# A nanobody against a thioredoxin-like protein from Woesearchaeota

A surface made mostly of loops poses a mixed chemical problem: a binder must cover its nonpolar side chains while satisfying the polar groups between them. The site on this target, a thioredoxin-like fold domain-containing protein from Candidatus Woesearchaeota, sets methionine, proline and valine among hydroxyl groups and backbone amides, with an aspartate on an adjoining helix.

Target sequence: MIKSYKLFFTPMCPNCPSVKEFMKTQGMEGKEIDATSDEGIEEARKYEVMSVPTVLFFDEKGELIGRANNIEEVKRLIENKSLADVGKA

Starting nanobody (VHH): QVQLQESGGGLVQPGGSLRLSCAASGFIFSNDYMSWVRQAPGEGREWVSTINGNGDETYYADSVKGRFTIARDNVKNTLYLLMDSLKSDDTAVYYCARVGPKTYLIDYWGQGTQVTVSS

Backbone model:
Amino acid sequence: MIKSYKLFFTPMCPNCPSVKEFMKTQGMEGKEIDATSDEGIEEARKYEVMSVPTVLFFDEKGELIGRANNIEEVKRLIENKSLADVGKA
Amino acid sequence: QVQLQESGGGLVQPGGSLRLSCAASGFIFSNDYMSWVRQAPGEGREWVSTINGNGDETYYADSVKGRFTIARDNVKNTLYLLMDSLKSDDTAVYYCARVGPKTYLIDYWGQGTQVTVSS
């Protein structure tokens, strides 16, 4: 089950605003991480984020369970994880 | 090989003006977004401004809007930052940075030029 997200962005990223707005509609706990900051660069390196936007999804144990690089992948991943929650073993 | 060389830093009085330059080579300069990022003493890096490849779209951090102007000369492969109404809070090392053309991550940095605004 998805418990939280990290959204990596930069101020100059044209596709990042739509992903930010979509994630705000999901009622999901998360962070927006500015990859131009020192902290954002280090976090991006930690998770091998190679482009923005990137959304990382985590479970209740803090384990990475999903990664998406555009709005279509984000929507698909959230929908699949919601459906899969019933059958996730 | 990508090379970015900043210049034009120095000591300036509050309210003063300064122009930074960044000479670029080793890539097709006119295709890429270019940025200025600064780092104040004891602080993390702070994004300042970005300009798109042909120069018709510019972006500024709120802290510098109305005082700083980013510009580029695609014939000379040079990026500029015109800084007016300088304040002590603008004291920092200023870095020229290239934005990756498909990643929108900063993928190359210059060595920086020091700007000091004495109070």

All structures here are computer models, and the effects on binding are predicted from them rather than measured. Numbering is sequential along each chain and follows no antibody scheme.

In the starting model, binder CDR3 residues T103, Y104 and L105 lie against two target loops, T10 to P14 and M50 to V52. Binder T50 and V99 meet target M12, while framework residues W47 and R45 reach target P11, T36 and D38. Each step makes one mutation in the current lead, the best binder so far.

## CDR3 and the target loops

In step 1, the binder with Y104->I is predicted to underperform the current lead, here the starting design. The tyrosine rests against target M12, C13 and P14 and makes a backbone hydrogen bond to target T10. With isoleucine, the binder has no reliably modelled position, which suggests that a branched aliphatic group is a poor substitute for a flat ring on this loop. Y104 stays.

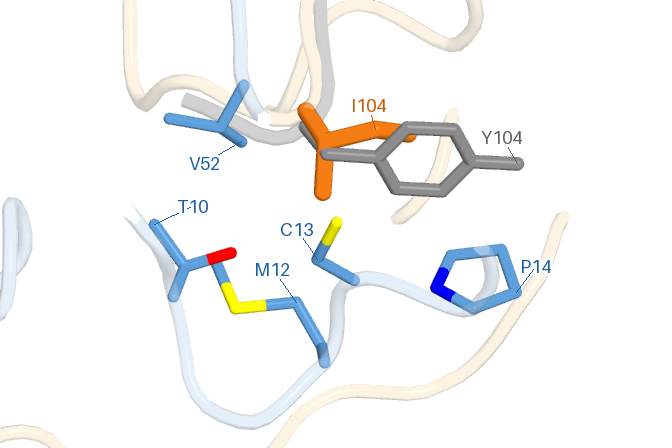
Y104->I, with the old side chain in gray, the new one in orange and target T10, M12, C13, P14 and V52 in blue. Only one of the repeated predictions is pictured each time, with dashes for its possible hydrogen bonds; the text counts only contacts that most of the models share.

Next to the current lead, the L105->Q variant of step 2 is predicted to bind far worse. The leucine lies across target M50, S51 and V52, whereas the glutamine variant yields no trustworthy arrangement of the complex. A polar amide is costly to remove from water and probably cannot replace the leucine's nonpolar packing. The mutation is dropped.

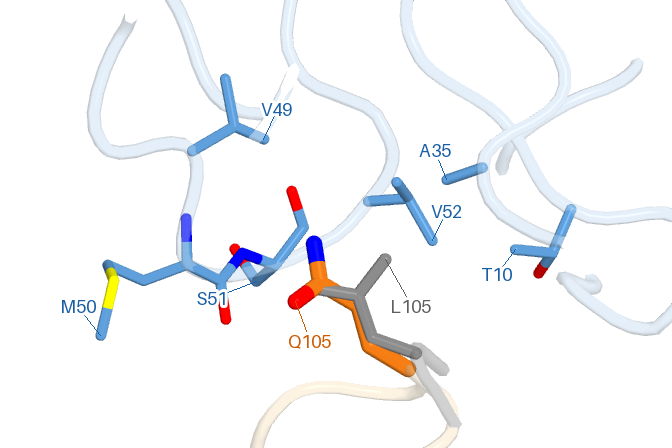
L105->Q, laid onto the earlier design's pose, near target V49, M50, S51 and V52.

With Y104->F in place in step 3, predicted binding rises, and this variant becomes the current lead. Phenylalanine keeps the packing against target M12, C13 and P14 and the backbone hydrogen bond to T10. Since the contacts are unchanged, one plausible reading is that the ring does the useful work, while the tyrosine hydroxyl carries a desolvation cost without a compensating partner.

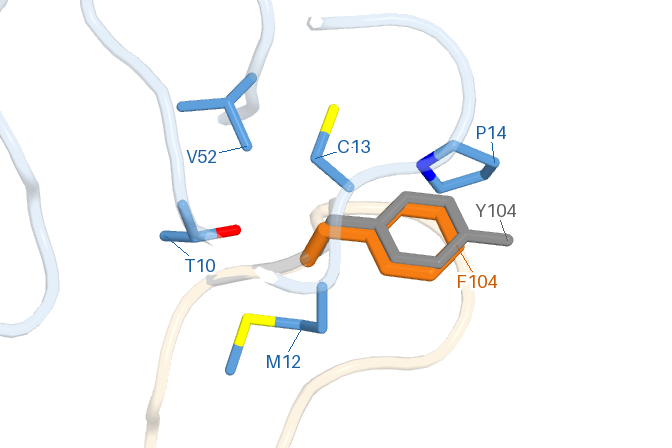
Y104->F beside target T10, M12, C13, P14 and V52.

## CDR2 and the CDR3 backbone contact

In step 4, the binder with T50->I falls far short of the current lead in predicted binding. This CDR2 threonine touches target M12, but with isoleucine the model cannot place the binder with confidence. Although a hydrophobic residue would seem to suit a methionine, the position may need threonine's compactness or its hydroxyl. T50 is retained.

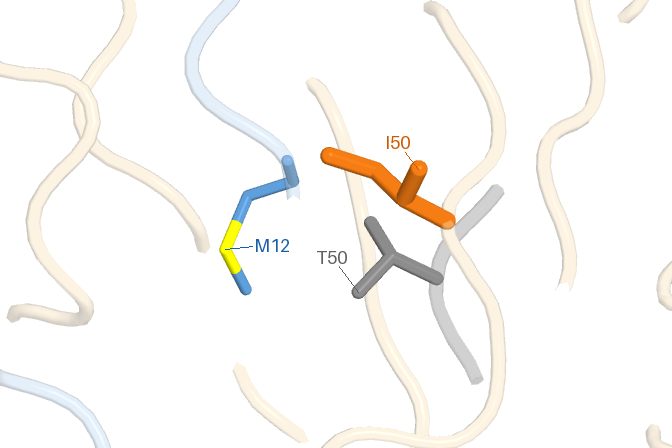
T50->I beside target M12.

Compared with the current lead, the T103->Y variant of step 5 is expected to bind far worse and is discarded. The threonine sits against target S51, and its backbone forms a hydrogen bond with the backbone of target V52. Tyrosine leaves the binding geometry unresolved. Backbone pairing requires a close approach of the two chains, which a large ring may obstruct.

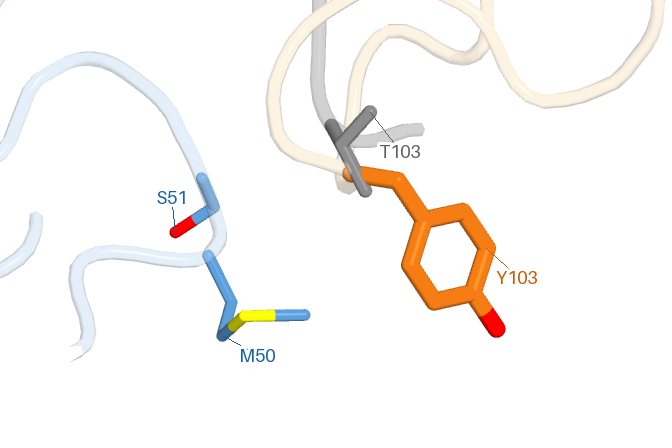
T103->Y beside target M50 and S51.

## CDR1 and the CDR3 side chains

With D32->Y in step 6, computed binding rises, and the mutation joins F104 in the current lead. Neither aspartate nor tyrosine at this CDR1 position makes a persistent contact with the target, so the contacts do not explain the gain. An indirect effect of removing a negative charge or altering the loop's shape is possible.

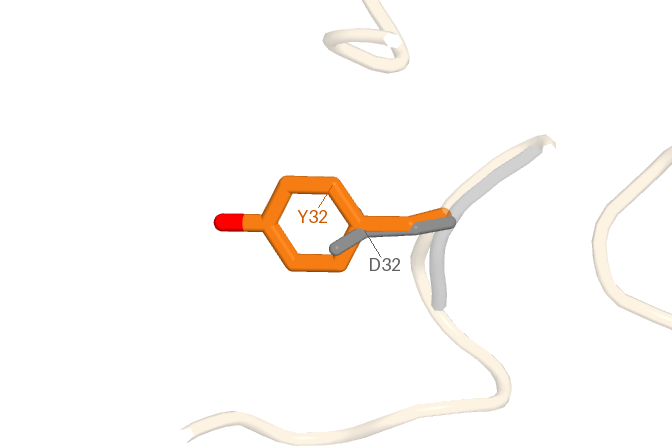
D32->Y, with no target residue close enough to be drawn.

In step 7, the binder with F104->Q is predicted to trail the current lead by a wide margin. The ring covers target M12, C13 and P14, and without it no dependable complex emerges. These sulfur-bearing and proline side chains offer little to an amide, so glutamine is probably too polar and flexible for the patch. F104 stays.

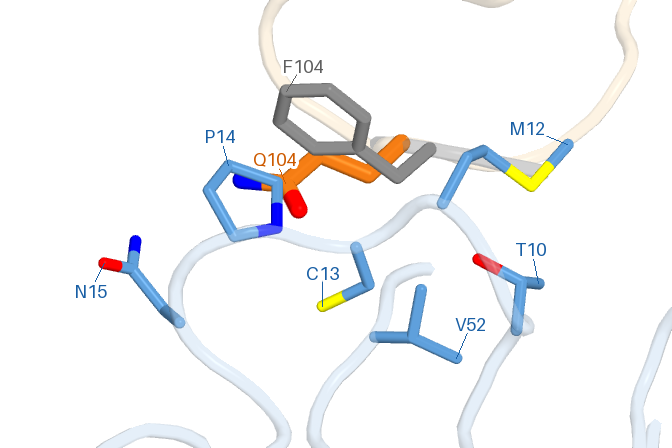
F104->Q beside target T10, M12, C13, P14, N15 and V52.

Next to the current lead, the T103->I variant of step 8 binds far worse in the prediction and is set aside. Its placement is too uncertain to show whether the contacts with target S51 and V52 survive. Isoleucine shares threonine's beta branching, so that feature appears insufficient, and the added bulk or missing hydroxyl may be responsible.

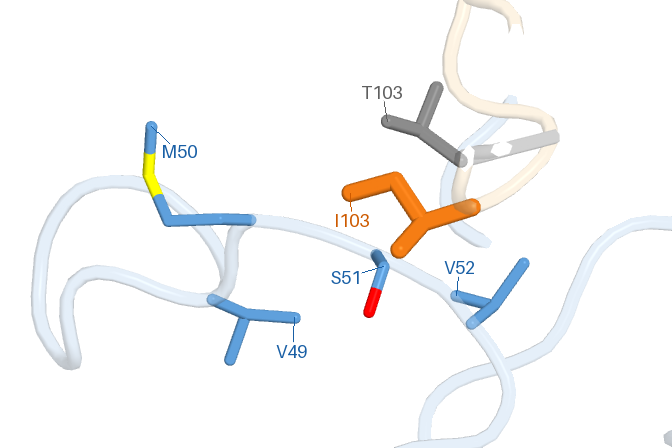
T103->I, laid onto the earlier design's pose, near target V49, M50, S51 and V52.

With N31->D in place in step 9, predicted binding stays about level, and the current lead keeps N31. This CDR1 residue has no stable contact with the target in either form. An exchange that adds charge but preserves shape seems to matter little here.

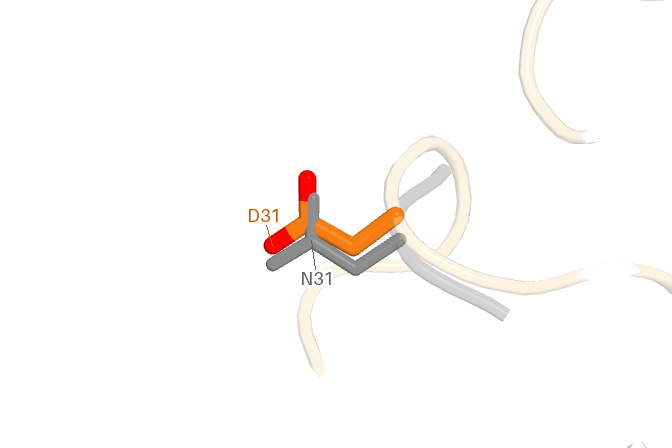
N31->D, with no target residue near enough to appear.

In step 10, the binder with F104->V is computed to bind far more weakly than the current lead and is rejected. The phenylalanine's fit against target M12, C13 and P14 gives way to a poorly defined complex. Valine is nonpolar but short and branched, and as with isoleucine, hydrophobicity alone appears inadequate.

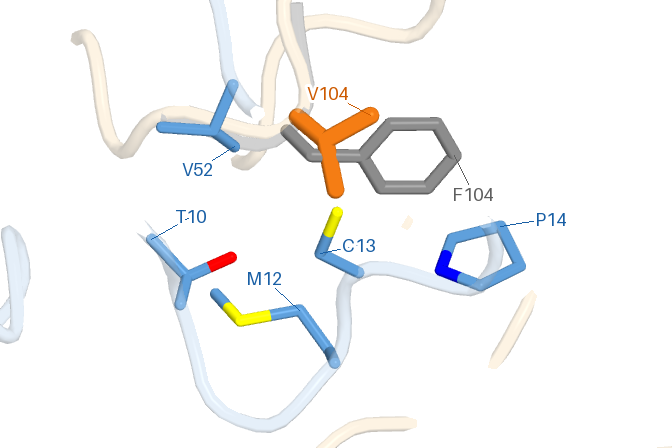
F104->V beside target T10, M12, C13, P14 and V52.

Relative to the current lead, the F104->L variant of step 11 is predicted to bind far worse. Leucine preserves the backbone hydrogen bond to target T10 and the packing against C13 and P14, but loses contact with M12. Together with the other substitutions here, this suggests that the breadth of an aromatic ring is needed to span the loop. F104 is retained.

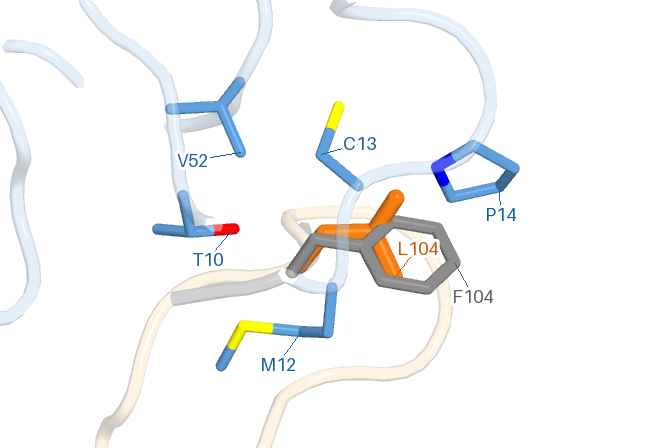
F104->L beside target T10, M12, C13, P14 and V52.

## The surface around target M12 and its periphery

With S35->F in step 12, modelled binding falls. The CDR1 serine only grazes target M12, while phenylalanine reaches target T10 and T36. At the same time, binder W47 loses target T36 and binder V99 loses target M12. The ring seems to gain its contacts by displacing more useful ones, and S35 stays.

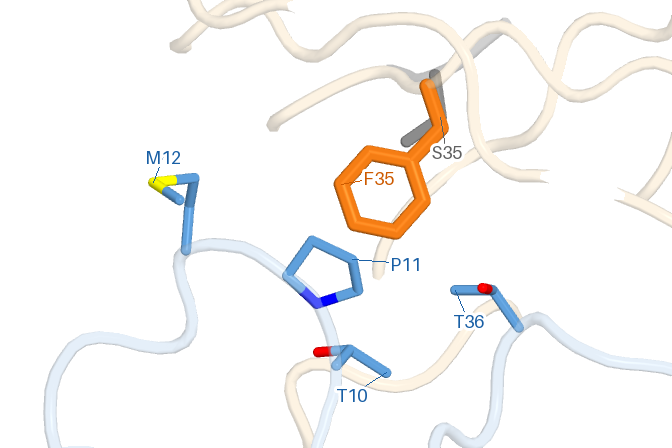
S35->F beside target T10, P11, M12 and T36.

In step 13, the binder with T50->Y is predicted to underperform the current lead and is not kept. Tyrosine still meets target M12, but binder W47 no longer rests on target T36, perhaps because the ring shifts the neighboring surface. The penalty is milder than with the smaller isoleucine, so size alone cannot account for the preference for threonine.

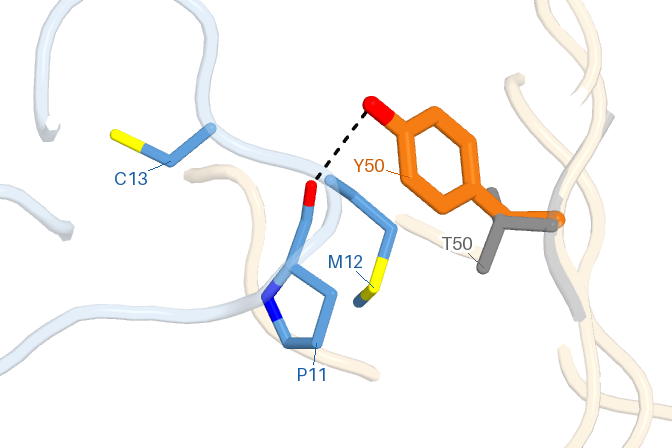
T50->Y beside target P11, M12 and C13.

Next to the current lead, the E57->T variant of step 14 is predicted to bind better, and T57 is carried forward with Y32 and F104. This CDR2 position has no lasting target contact before or after, which leaves the gain unexplained. Like D32->Y, the mutation removes a negative charge, but the neutral result of N31->D argues against a simple rule of net charge.

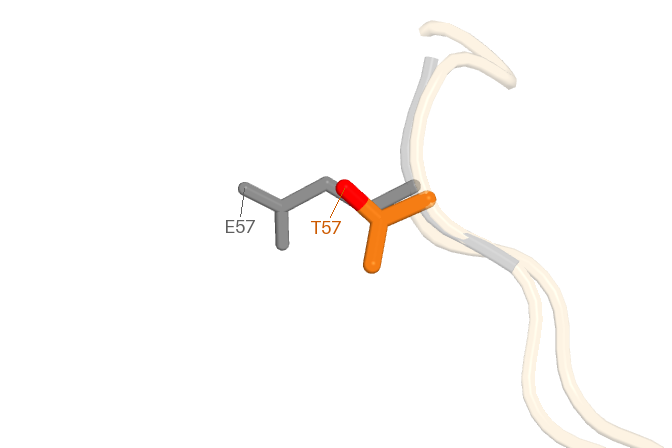
E57->T, with no target residue close enough to be drawn.

With Y59->G in place in step 15, predicted binding falls. In the current lead, this CDR2 tyrosine lies against target M12, a contact that glycine cannot supply. Other binder residues also let go: Y33 loses target M12, W47 loses target T36, and R45 loses a backbone hydrogen bond to target D38. The ring may therefore help seat the wider binding face, and it is retained.

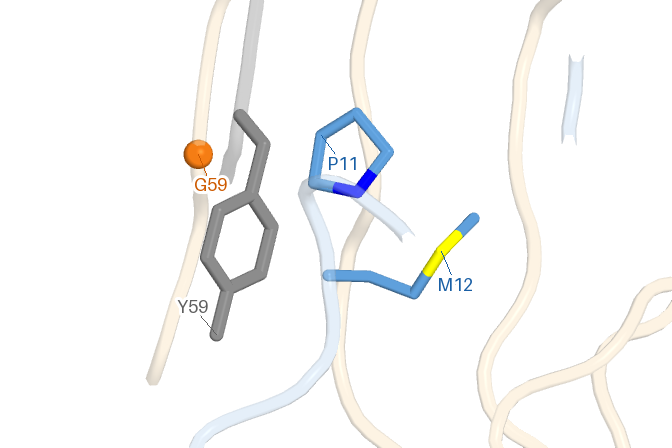
Y59->G beside target P11 and M12.

In step 16, the binder with Y33->V lags far behind the current lead in computed binding and is dropped. The CDR1 tyrosine contacts target M12, whereas valine makes no consistent contact. Binder Y59 also loses target M12, W47 loses target T36, and R45 loses its backbone hydrogen bond to target D38. A new hydrogen bond from binder Q39 to target D38 does not compensate. Removing either Y33 or Y59 thus disengages the other, suggesting that they hold the methionine cooperatively.

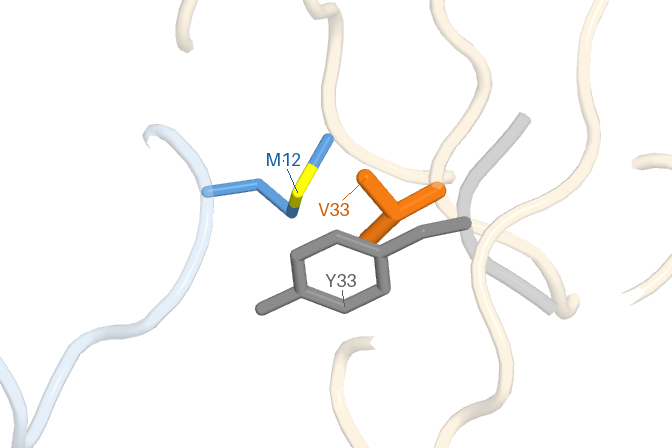
Y33->V beside target M12.

Compared with the current lead, the N54->D variant of step 17 is expected to bind about equally well, and N54 stays. Neither side chain at this CDR2 position engages the target steadily. As at binder position 31, the added charge probably remains in solvent.

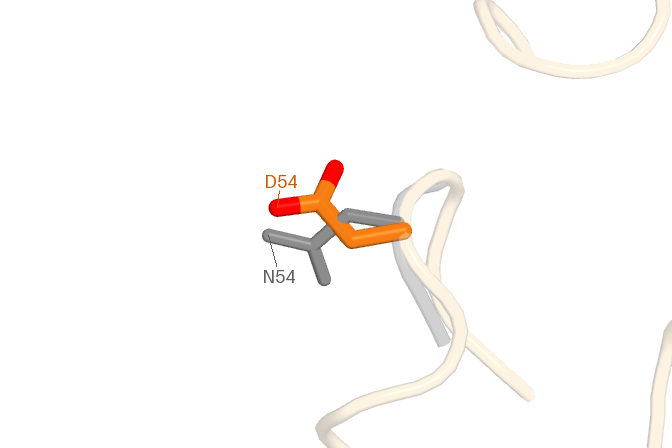
N54->D, with no target residue near enough to appear.

## CDR3 at target M12 and S51

With V99->I in step 18, predicted binding falls sharply, so V99 is kept. Both residues touch target M12, and the contacts alone do not account for the loss. The space beside the methionine, shared with several other binder side chains, may be too tight for an extra carbon.

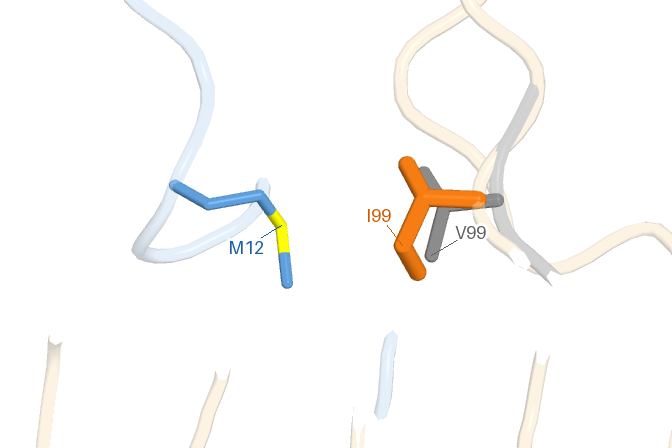
V99->I beside target M12.

In step 19, the binder with T103->N is predicted to underperform the current lead by a large margin and is discarded. Asparagine keeps both the packing against target S51 and the backbone pairing with V52, so no lost contact explains the result. Given that tyrosine and isoleucine also fare poorly, the position may depend on threonine's combination of small size, branching and a hydroxyl.

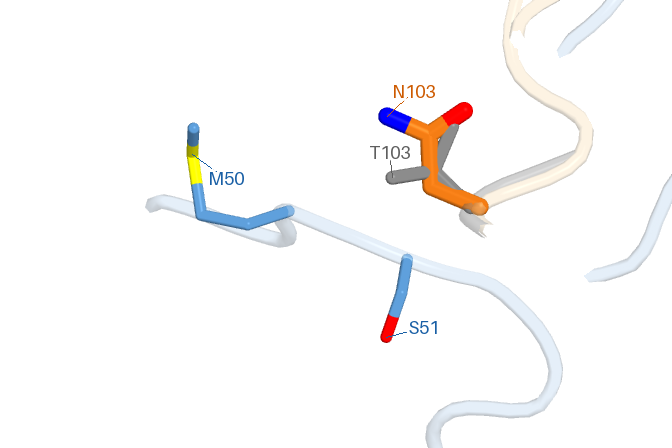
T103->N beside target M50 and S51.

## The whole interface

The best design overall carries D32->Y + E57->T + Y104->F. It is predicted to bind far better than the starting nanobody, with moderate confidence in the modelled interface.

Final sequence: QVQLQESGGGLVQPGGSLRLSCAASGFIFSNYYMSWVRQAPGEGREWVSTINGNGDTTYYADSVKGRFTIARDNVKNTLYLLMDSLKSDDTAVYYCARVGPKTFLIDYWGQGTQVTVSS

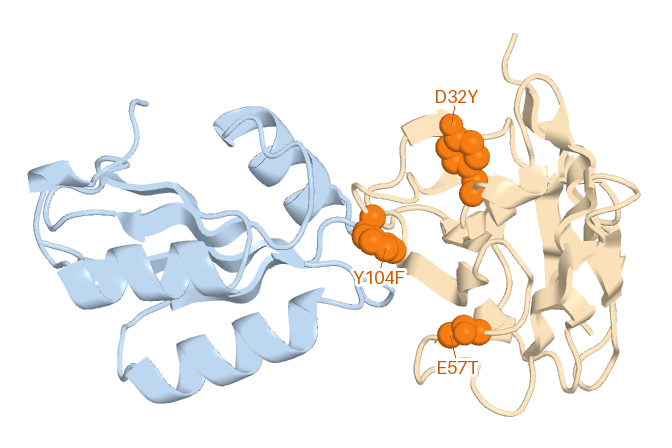
The final complex, with the target in pale blue, the binder in pale orange and the side chains of D32->Y + E57->T + Y104->F as orange spheres.

The predictions favor a CDR3 that fits both target loops closely. At binder position 104, phenylalanine is the best residue tried for covering target M12, C13 and P14, ahead of tyrosine and of the aliphatic and amide replacements. Binder position 103 favors threonine, with its backbone paired to target V52, and position 105 favors nonpolar leucine over glutamine against target M50 to V52.

Around target M12, the preferred binder surface combines aromatic Y33 and Y59 with compact S35, T50 and V99. In the framework, W47 covers target P11 and T36, and R45 forms a salt bridge with target D38, although neither is tested by mutation. Outside the direct contacts, tyrosine at binder position 32 and threonine at 57 are favored over the original acidic residues, while positions 31 and 54 accept aspartate without predicted benefit.

The changes to avoid, according to the predictions, are removing the rings at binder positions 33, 59 or 104, enlarging the small residues at 35, 50, 99 or 103, and placing a polar amide at 104 or 105.